# A minibinder against a DUF1203 domain-containing protein

The target is a DUF1203 domain-containing protein: MTRFRCVPIPTETADRFRSAGLDDRGNPIRRVTATADGGFPCRHCLRLGQPGESMLLGSYDLPEPRGIYWTPSPIFLHARDCPRAETVDELAPIVRANALVSIRAYDAEHLCLYDLGQVCAGSEAEGPLRRALADPRTRFVNVHTARPGCLLVRVERVPR

The starting binder is: MSKLTPEQQRHMYRGAKRVLAIAEKEGDDSPELENFTKKQLKRLRRGVRDYEAGKRDFSFLYQ

Co-folded model of the target and the binder:
């Protein structure tokens, strides 16, 4: 069975959002208070913001894919320092909790592999993720929210 | 140490200029600047000054 890891954003990016007050595109970072609706997935610790927690919202320049398929993405992250908490062989909590996700696989040239893409409930994403990563063409996967299209987490094969 | 690309530096410079224009017109305590601390505004002023002097390095904003 193909092993995988869910890779959070770099801590350096989180620190930049917290300290500079500007995102990767020069927009002022927005501060919001998380509510009980679960709509505040932190991309650094990979857990939902809990009611009352201060969250930051800003634009993140995805490091990959590069070129034609590159996009920036809005992301939430905790305003407080939180641990960078990748997962191994299990869905990131923010993926599992999401109602509907878009799985996007990319090859070594950073081209999107359309036949390996999937839209599914976040709780059901593990099978499609393992299937996409099992294909030898796949170099990495990004998981996005399906409706707003925001990056949730990068996923990579784990070597044996 | 995280490095910004030249494009990101240009975006951060332009963003800093917009924020500082508000601070100059309305003061650092403007409600439109509620998400910025006085320390952050001071850092942005230094960054803009240094960028315009040719340094093109915003890495100090993260220290």
């Amino acid at each position: 069975m193909t092993r995988f890891r869910c890779v959070p954003i770099p801590t350096e990016t989180a620190d930049r959002f917290r300290s500079a007050g500007l995102d990767d595109r020069g927009n002022p970072i927005r501060r919001v208070t998380a509510t009980a609706d679960g709509g505040f997935p932190c991309r650094h610790c990979l857990r939902l913001g809990q009611p009352g927690e201060s969250m930051l919202l800003g634009s993140y320049d995805l490091p990959e894919p590069r070129g034609i398929y590159w996009t920036p993405s809005p992301i939430f992250l905790h305003a407080r320092d939180c641990p960078r908490a990748e997962t191994v062989d299990e869905l990131a909590p923010i993926v599992r909790a999401n109602a509907l996700v878009s799985i996007r696989a990319y090859d070594a040239e950073h081209l999107c592999l359309y036949d390996l893409g999937q839209v599914c409930a976040g709780s059901e994403a593990e099978g499609p993720l393992r299937r996409a990563l099992a294909d030898p063409r796949t170099r990495f996967v990004n998981v996005h929210t399906a409706r707003p299209g925001c990056l949730l987490v990068r996923v990579e094969r784990v070597p044996r | 140490m995280s490095k910004l690309t030249p494009e990101q530096q240009r975006h951060m410079y332009r963003g800093a200029k917009r924020v500082l224009a508000i601070a100059e017109k309305e003061g650092d305590d403007s409600p439109e600047l509620e998400n910025f601390t006085k320390k952050q505004l001071k850092r942005l002023r230094r960054g803009v000054r240094d960028y315009e002097a040719g340094k093109r390095d915003f890495s100090f904003l993260y220290q």

Every structure here is modelled, and every verdict on binding is a prediction drawn from those models rather than a measurement.

## The helices facing target A20 and L22

The first mutant, G15Y, replaces a glycine in binder helix 1 that just grazes target L22 and G26. For binding, the change is predicted to be detrimental, and the starting design remains the current lead. The mutant cannot be placed reliably on the target, perhaps because the helix runs too close to the target loop to admit a ring.

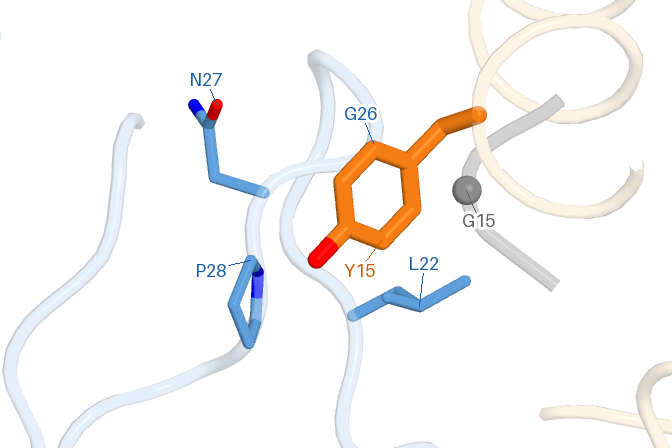
G15Y near target L22, G26 and P28, with the old side chain gray, the new one orange and target residues blue. Throughout, dashed lines are the polar contacts of just the one model drawn; only those that persist from model to model count as bonds in the text.

G47I replaces a helix 2 glycine that has no lasting target contact. With this change, the binder is predicted to bind more tightly, and it becomes the current lead. I47 only brushes target A20, while binder Q40 gains packing on A20 and R43 on target S19; Q40 loses its hydrogen bond to the S19 backbone. Replacing a flexible glycine may steady the helix.

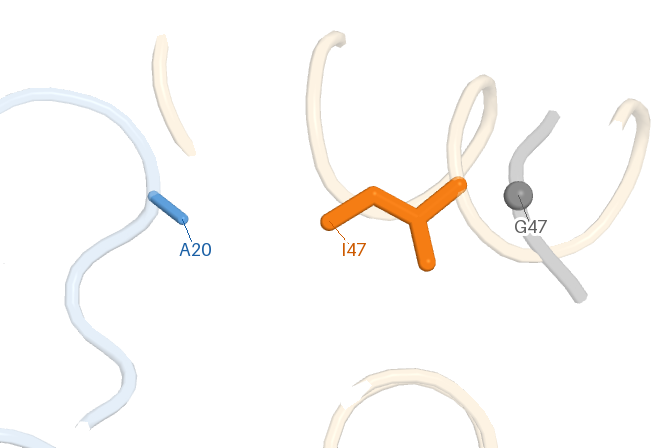
G47I beside target A20.

M12L alters a helix 1 residue resting against target L22. The modelled grip tightens, and the change is kept. Leucine preserves that contact, while binder Y62 gains packing on target D15 and a hydrogen bond to R16. Binder Q8 loses its bond to target D61, and Q40 its packing on A20. The less flexible leucine plausibly fits the same nonpolar patch at a lower cost in ordering.

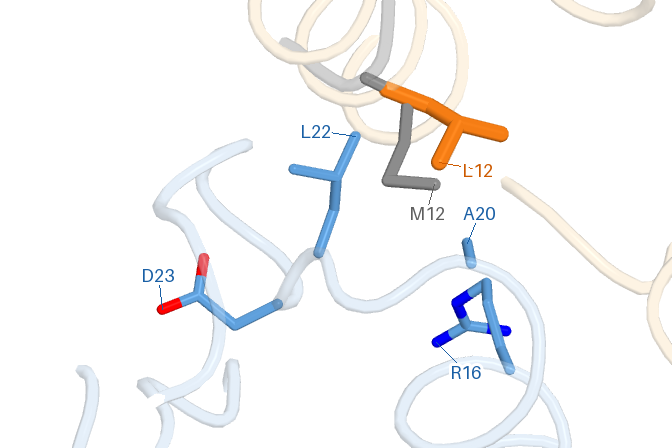
M12L among target R16, A20 and L22.

## Around the target's R18–G26 stretch

Q40E+L61K+Y62K changes three binder contacts. Q40 in helix 2 hydrogen-bonds to the backbone of target R18. In the tail, L61 lies against target R16 and A20 and bonds through its backbone to S19, while Y62 covers target E12, D15 and R16 and bonds to R16. The combination is predicted to be highly detrimental and is dropped. No dependable binding mode emerges. Charged replacements probably disrupt both packing and hydrogen bonding, but their effects cannot be separated.

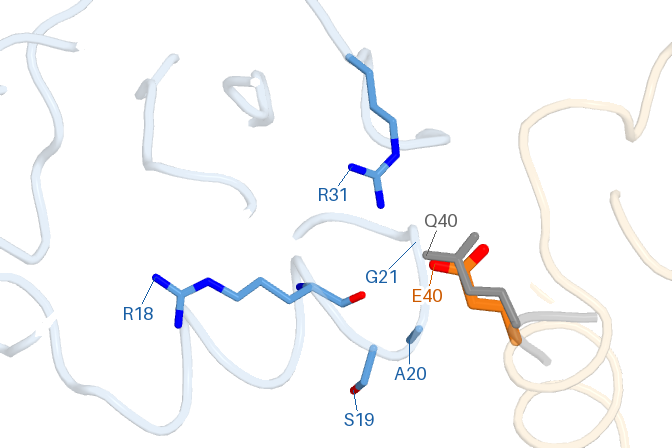
Q40E near target R18, S19 and A20.

F36Y adds a hydroxyl to a ring in the loop between the binder's helices, where it nestles against target G21, L22 and P28. This mutant is expected to bind more loosely, so phenylalanine stays. Tyrosine still meets G21 and bonds to its backbone, but leaves L22 and P28; binder L44 and Y62 also lose some packing. The hydrogen bond apparently does not repay the lost nonpolar contact.

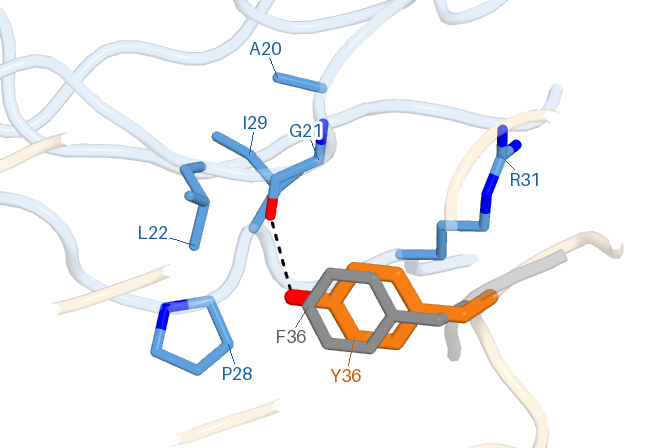
F36Y beside target G21, L22 and P28.

R43K alters a helix 2 arginine that leans on target S19 and hydrogen-bonds to its backbone. The predicted grip hardly changes, and the current lead stands. Lysine also bonds to S19, suggesting that this site does not specifically need arginine.

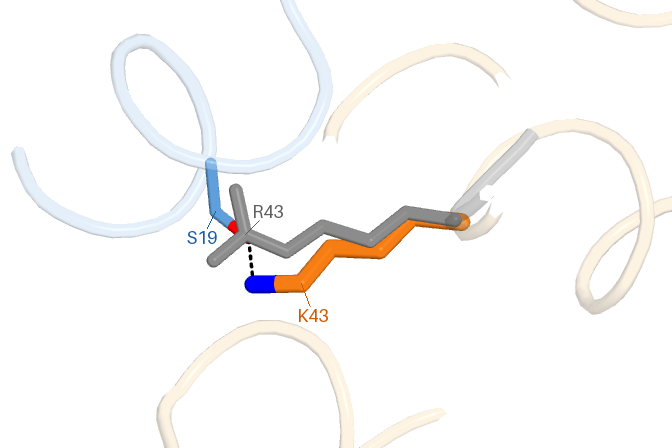
R43K beside target S19.

H11R replaces a helix 1 histidine that lies against target R25 and hydrogen-bonds to it. As far as computed binding goes, the change is about neutral, and it is not kept. R11 forms a salt bridge with target D61 and still touches R25, but brings like charges together. Binder E7 loses its salt bridge to R25, and the tail sheds some packing. Gains and losses may cancel.

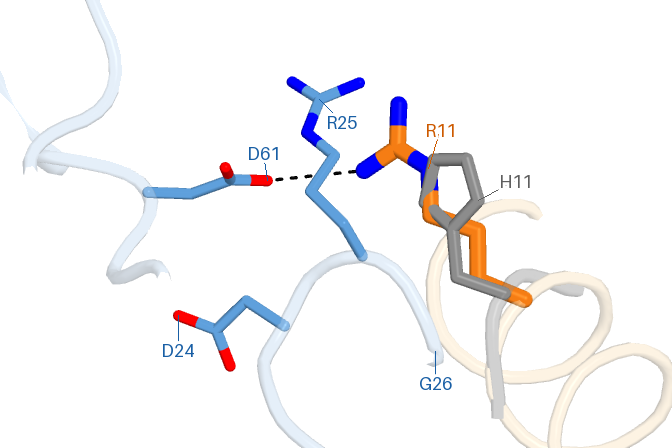
H11R near target R25 and D61.

E7R+H11S+Q40L replaces the binder's E7 and H11, both partners of target R25, together with Q40, which bonds to the target R18 backbone. With all three changes, the binder is predicted to bind far more loosely, and they are discarded. The model finds no convincing placement. Repulsion from R25 and lost hydrogen bonds are plausible causes, though none is isolated.

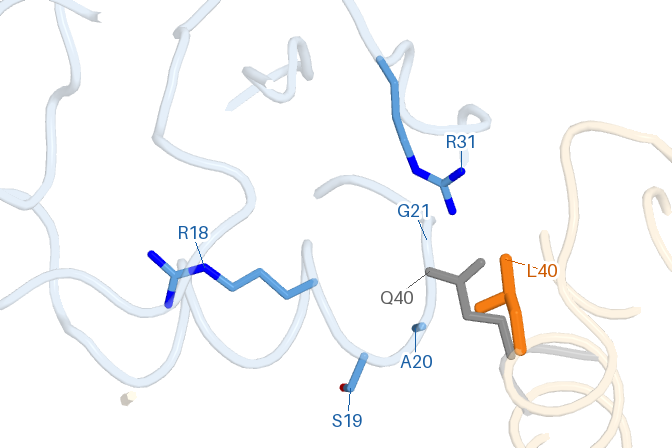
Q40L laid onto the earlier design's pose, near target R18, S19 and A20.

## The binder's ends and the target helix

Y62F removes the hydroxyl from the tail residue that contacts target E12, D15 and R16 and hydrogen-bonds to R16. The modelled grip loosens, so tyrosine is retained. Phenylalanine still meets E12 and R16 but loses the bond and the D15 contact, and binder L61 parts from R16. In this design, the hydroxyl seems to help seat the tail on a charged surface.

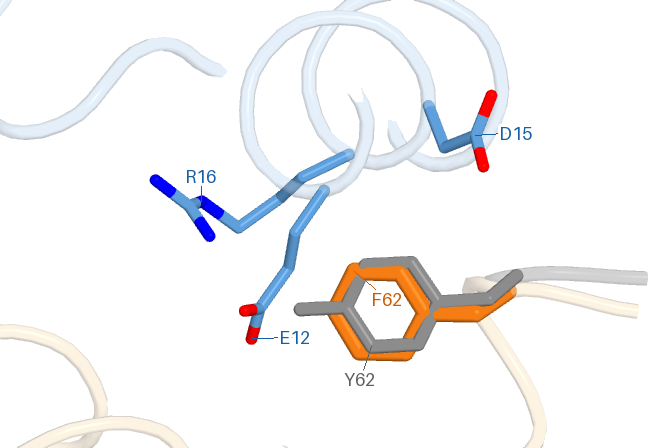
Y62F against target E12, D15 and R16.

L4E puts an acid in the binder's N-terminal loop, where leucine rests on target R16. The change is predicted to be strongly beneficial and joins the current lead. E4 only skims R16, while binder H11 gains packing on target D24, and binder L12 picks up an R16 contact as L61 loses one. A negative charge should suit the arginine's surroundings, but no salt bridge appears here, and the contacts only partly explain so large a gain.

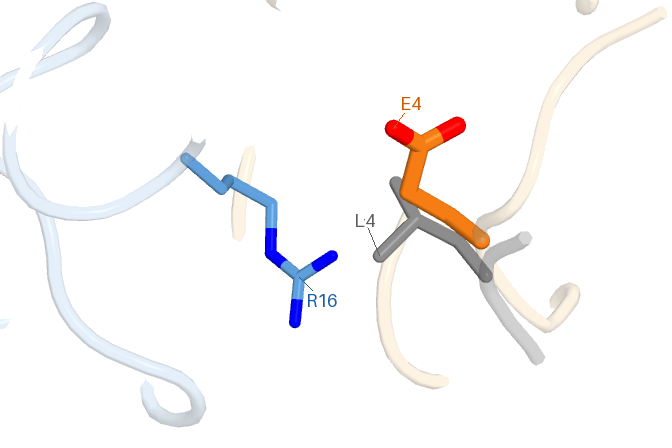
L4E beside target R16.

## The contact face of helix 1

H11R is now made in the lead carrying E4, where histidine touches target D24 as well as contacting and bonding to R25. This time the binder is expected to bind more loosely, and histidine stays. Arginine again pairs with target D61 and crowds the positive R25, and binder E7 again loses its salt bridge. The same exchange may cost more now because it also forfeits the D24 contact.

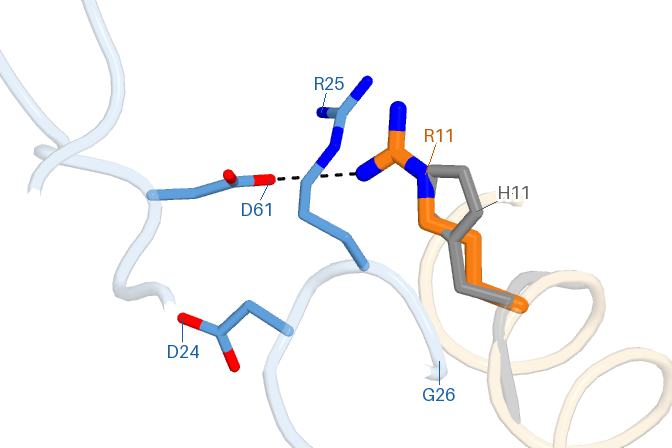
H11R among target D24, R25 and D61.

G15L places an aliphatic side chain at the glycine that lightly touches target L22 and G26 in the starting model. The predicted grip loosens sharply, and glycine is kept. As with tyrosine, no reliable complex results. Two chemically different side chains faring poorly suggest a lack of room.

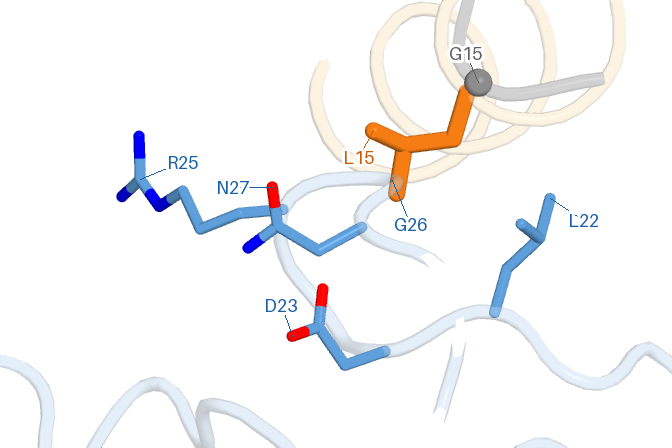
G15L laid onto the earlier design's pose, near target L22, R25 and G26.

L12A trims the binder leucine lying against target R16 and L22. For modelled binding, this is highly detrimental, and the mutant is set aside. Alanine scarcely reaches L22, and binder H11 loses target D24. Binder E4 gains a salt bridge to target R16 and L61 gains packing on S19, but these apparently cannot replace the missing nonpolar bulk.

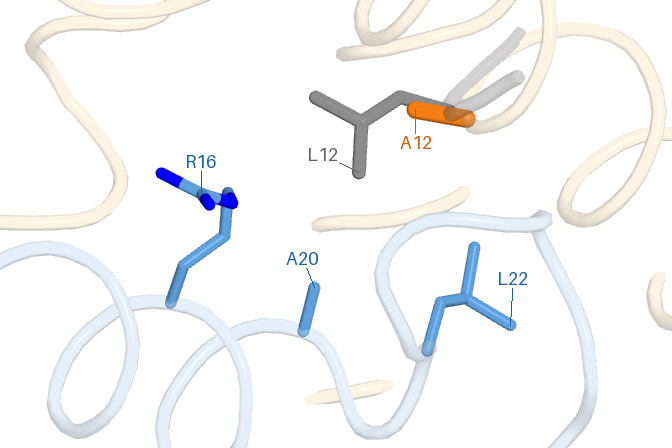
L12A near target R16, A20 and L22.

L12F enlarges the same residue, between target R16 and L22. With the ring in place, the binder is predicted to bind much more loosely, so leucine remains. Phenylalanine keeps R16 but loses L22. Taken with methionine and alanine, this suggests that the site rewards a shape that fits against L22, rather than size alone.

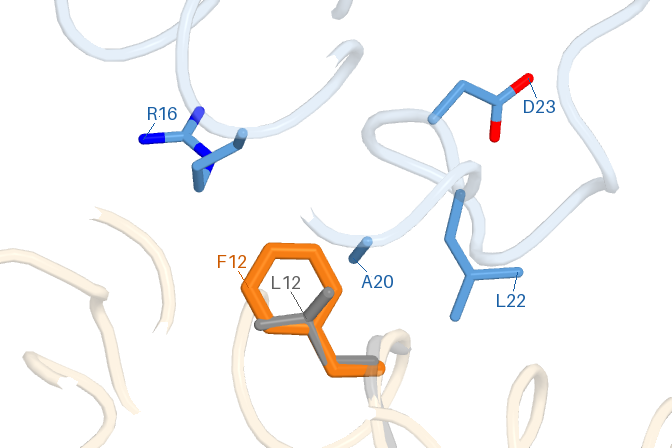
L12F near target R16, A20 and L22.

## Helix 2 and the rim of the interface

K17R+R43Q+E52R changes binder K17 in helix 1 and E52 in helix 2, neither in sustained contact with the target, along with R43, which touches target S19 and bonds to its backbone. The computed grip tightens, and all three changes are carried forward. Q43 barely meets S19, and R17 and R52 make no lasting contact. Target R16 gains a salt bridge with binder E4 and packing from E4 and L61, while losing Y62, so that tyrosine's hydrogen bond appears dispensable here. The benefit may be indirect and cannot be assigned to one change.

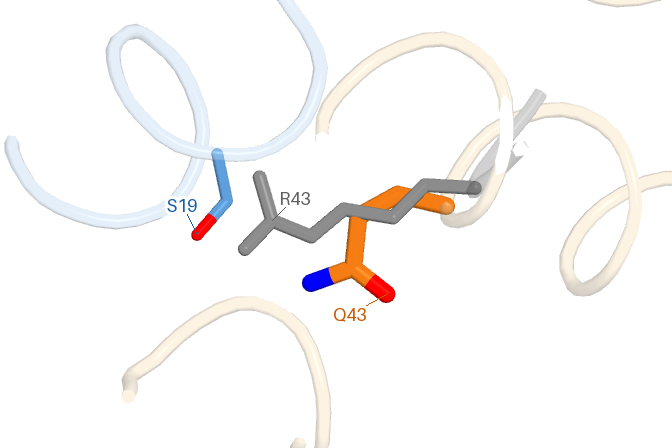
R43Q beside target S19.

L44Y replaces the helix 2 leucine that covers target A20 and L22. The change is predicted to be severely detrimental to binding and is not adopted. The mutant has no trustworthy bound arrangement. A larger ring with a polar tip probably fits poorly on this small nonpolar patch.

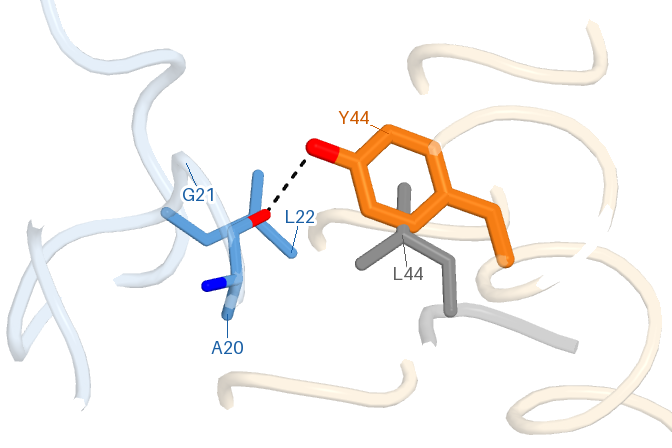
L44Y near target A20, G21 and L22.

R18G+Q40D+L44I alters binder R18 in helix 1, which brushes target R25 and G26; Q40, bonded to the backbone of the target's own R18; and L44, seated on target A20 and L22. Once these changes are made, the binder is expected to bind far more loosely, and the current lead stands. Its position on the target becomes uncertain. Glycine could weaken the helix, aspartate lacks glutamine's hydrogen-bond donor, and isoleucine branches differently, but their shares are unknown.

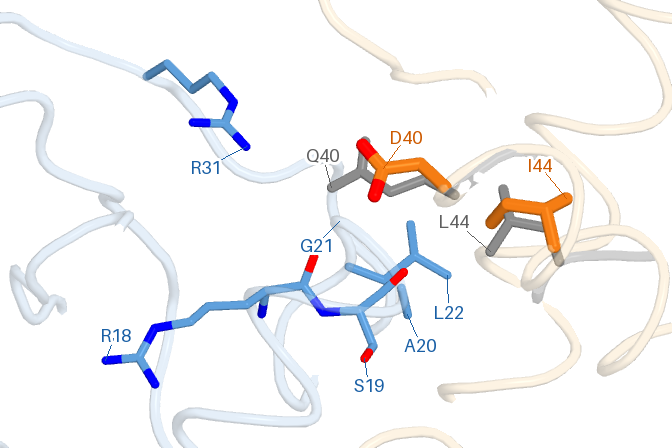
Q40D+L44I laid onto the earlier design's pose, near target R18, A20 and L22.

K3R changes a lysine in the binder's N-terminal loop that rests against target E12. The predicted grip neither tightens nor loosens appreciably, and lysine stays. Arginine keeps the contact and adds a salt bridge to E12, which may be worth little if water competes for both charges.

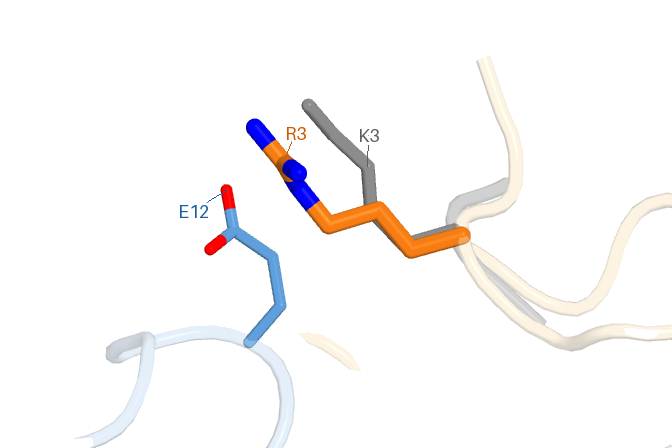
K3R beside target E12.

## The interface as a whole

The best design carries L4E+M12L+K17R+R43Q+G47I+E52R. It has a confidently modelled interface and is predicted to bind far better than the starting binder.

Its sequence is: MSKETPEQQRHLYRGARRVLAIAEKEGDDSPELENFTKKQLKQLRRIVRDYRAGKRDFSFLYQ

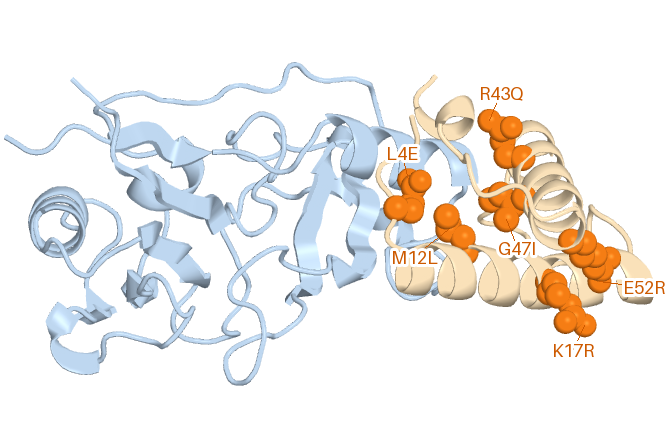
The final complex, with the target pale blue, the binder pale orange and side chains that differ from the start as orange spheres.

The predictions favor a closely fitted nonpolar centre around target L22. Binder L12 spans target R16 and L22, F36 covers G21, L22 and P28, and L44 rests on A20 and L22. Nearby, glycine is preferred at binder position 15, apparently to leave room, while isoleucine does better than glycine at 47.

Around that centre, they favor polar partners matched to the target: acids at binder positions 4 and 7 for target R16 and R25, histidine at 11 against target D24 and R25, and glutamine at 40 for the target R18 backbone. The evidence for E7 and Q40 comes only from modelled contacts and combined changes. In the tail, L61 and Y62 lie along the target helix, with tyrosine preferred to phenylalanine where tested. Binder positions 3 and 43 are more tolerant.

The models argue against bulk at binder position 15, alanine or phenylalanine at 12, tyrosine at 36 or 44, and trading H11 for an arginine next to target R25. On this surface, they favor preserving a snug fit over adding a hydrogen bond or salt bridge at its expense.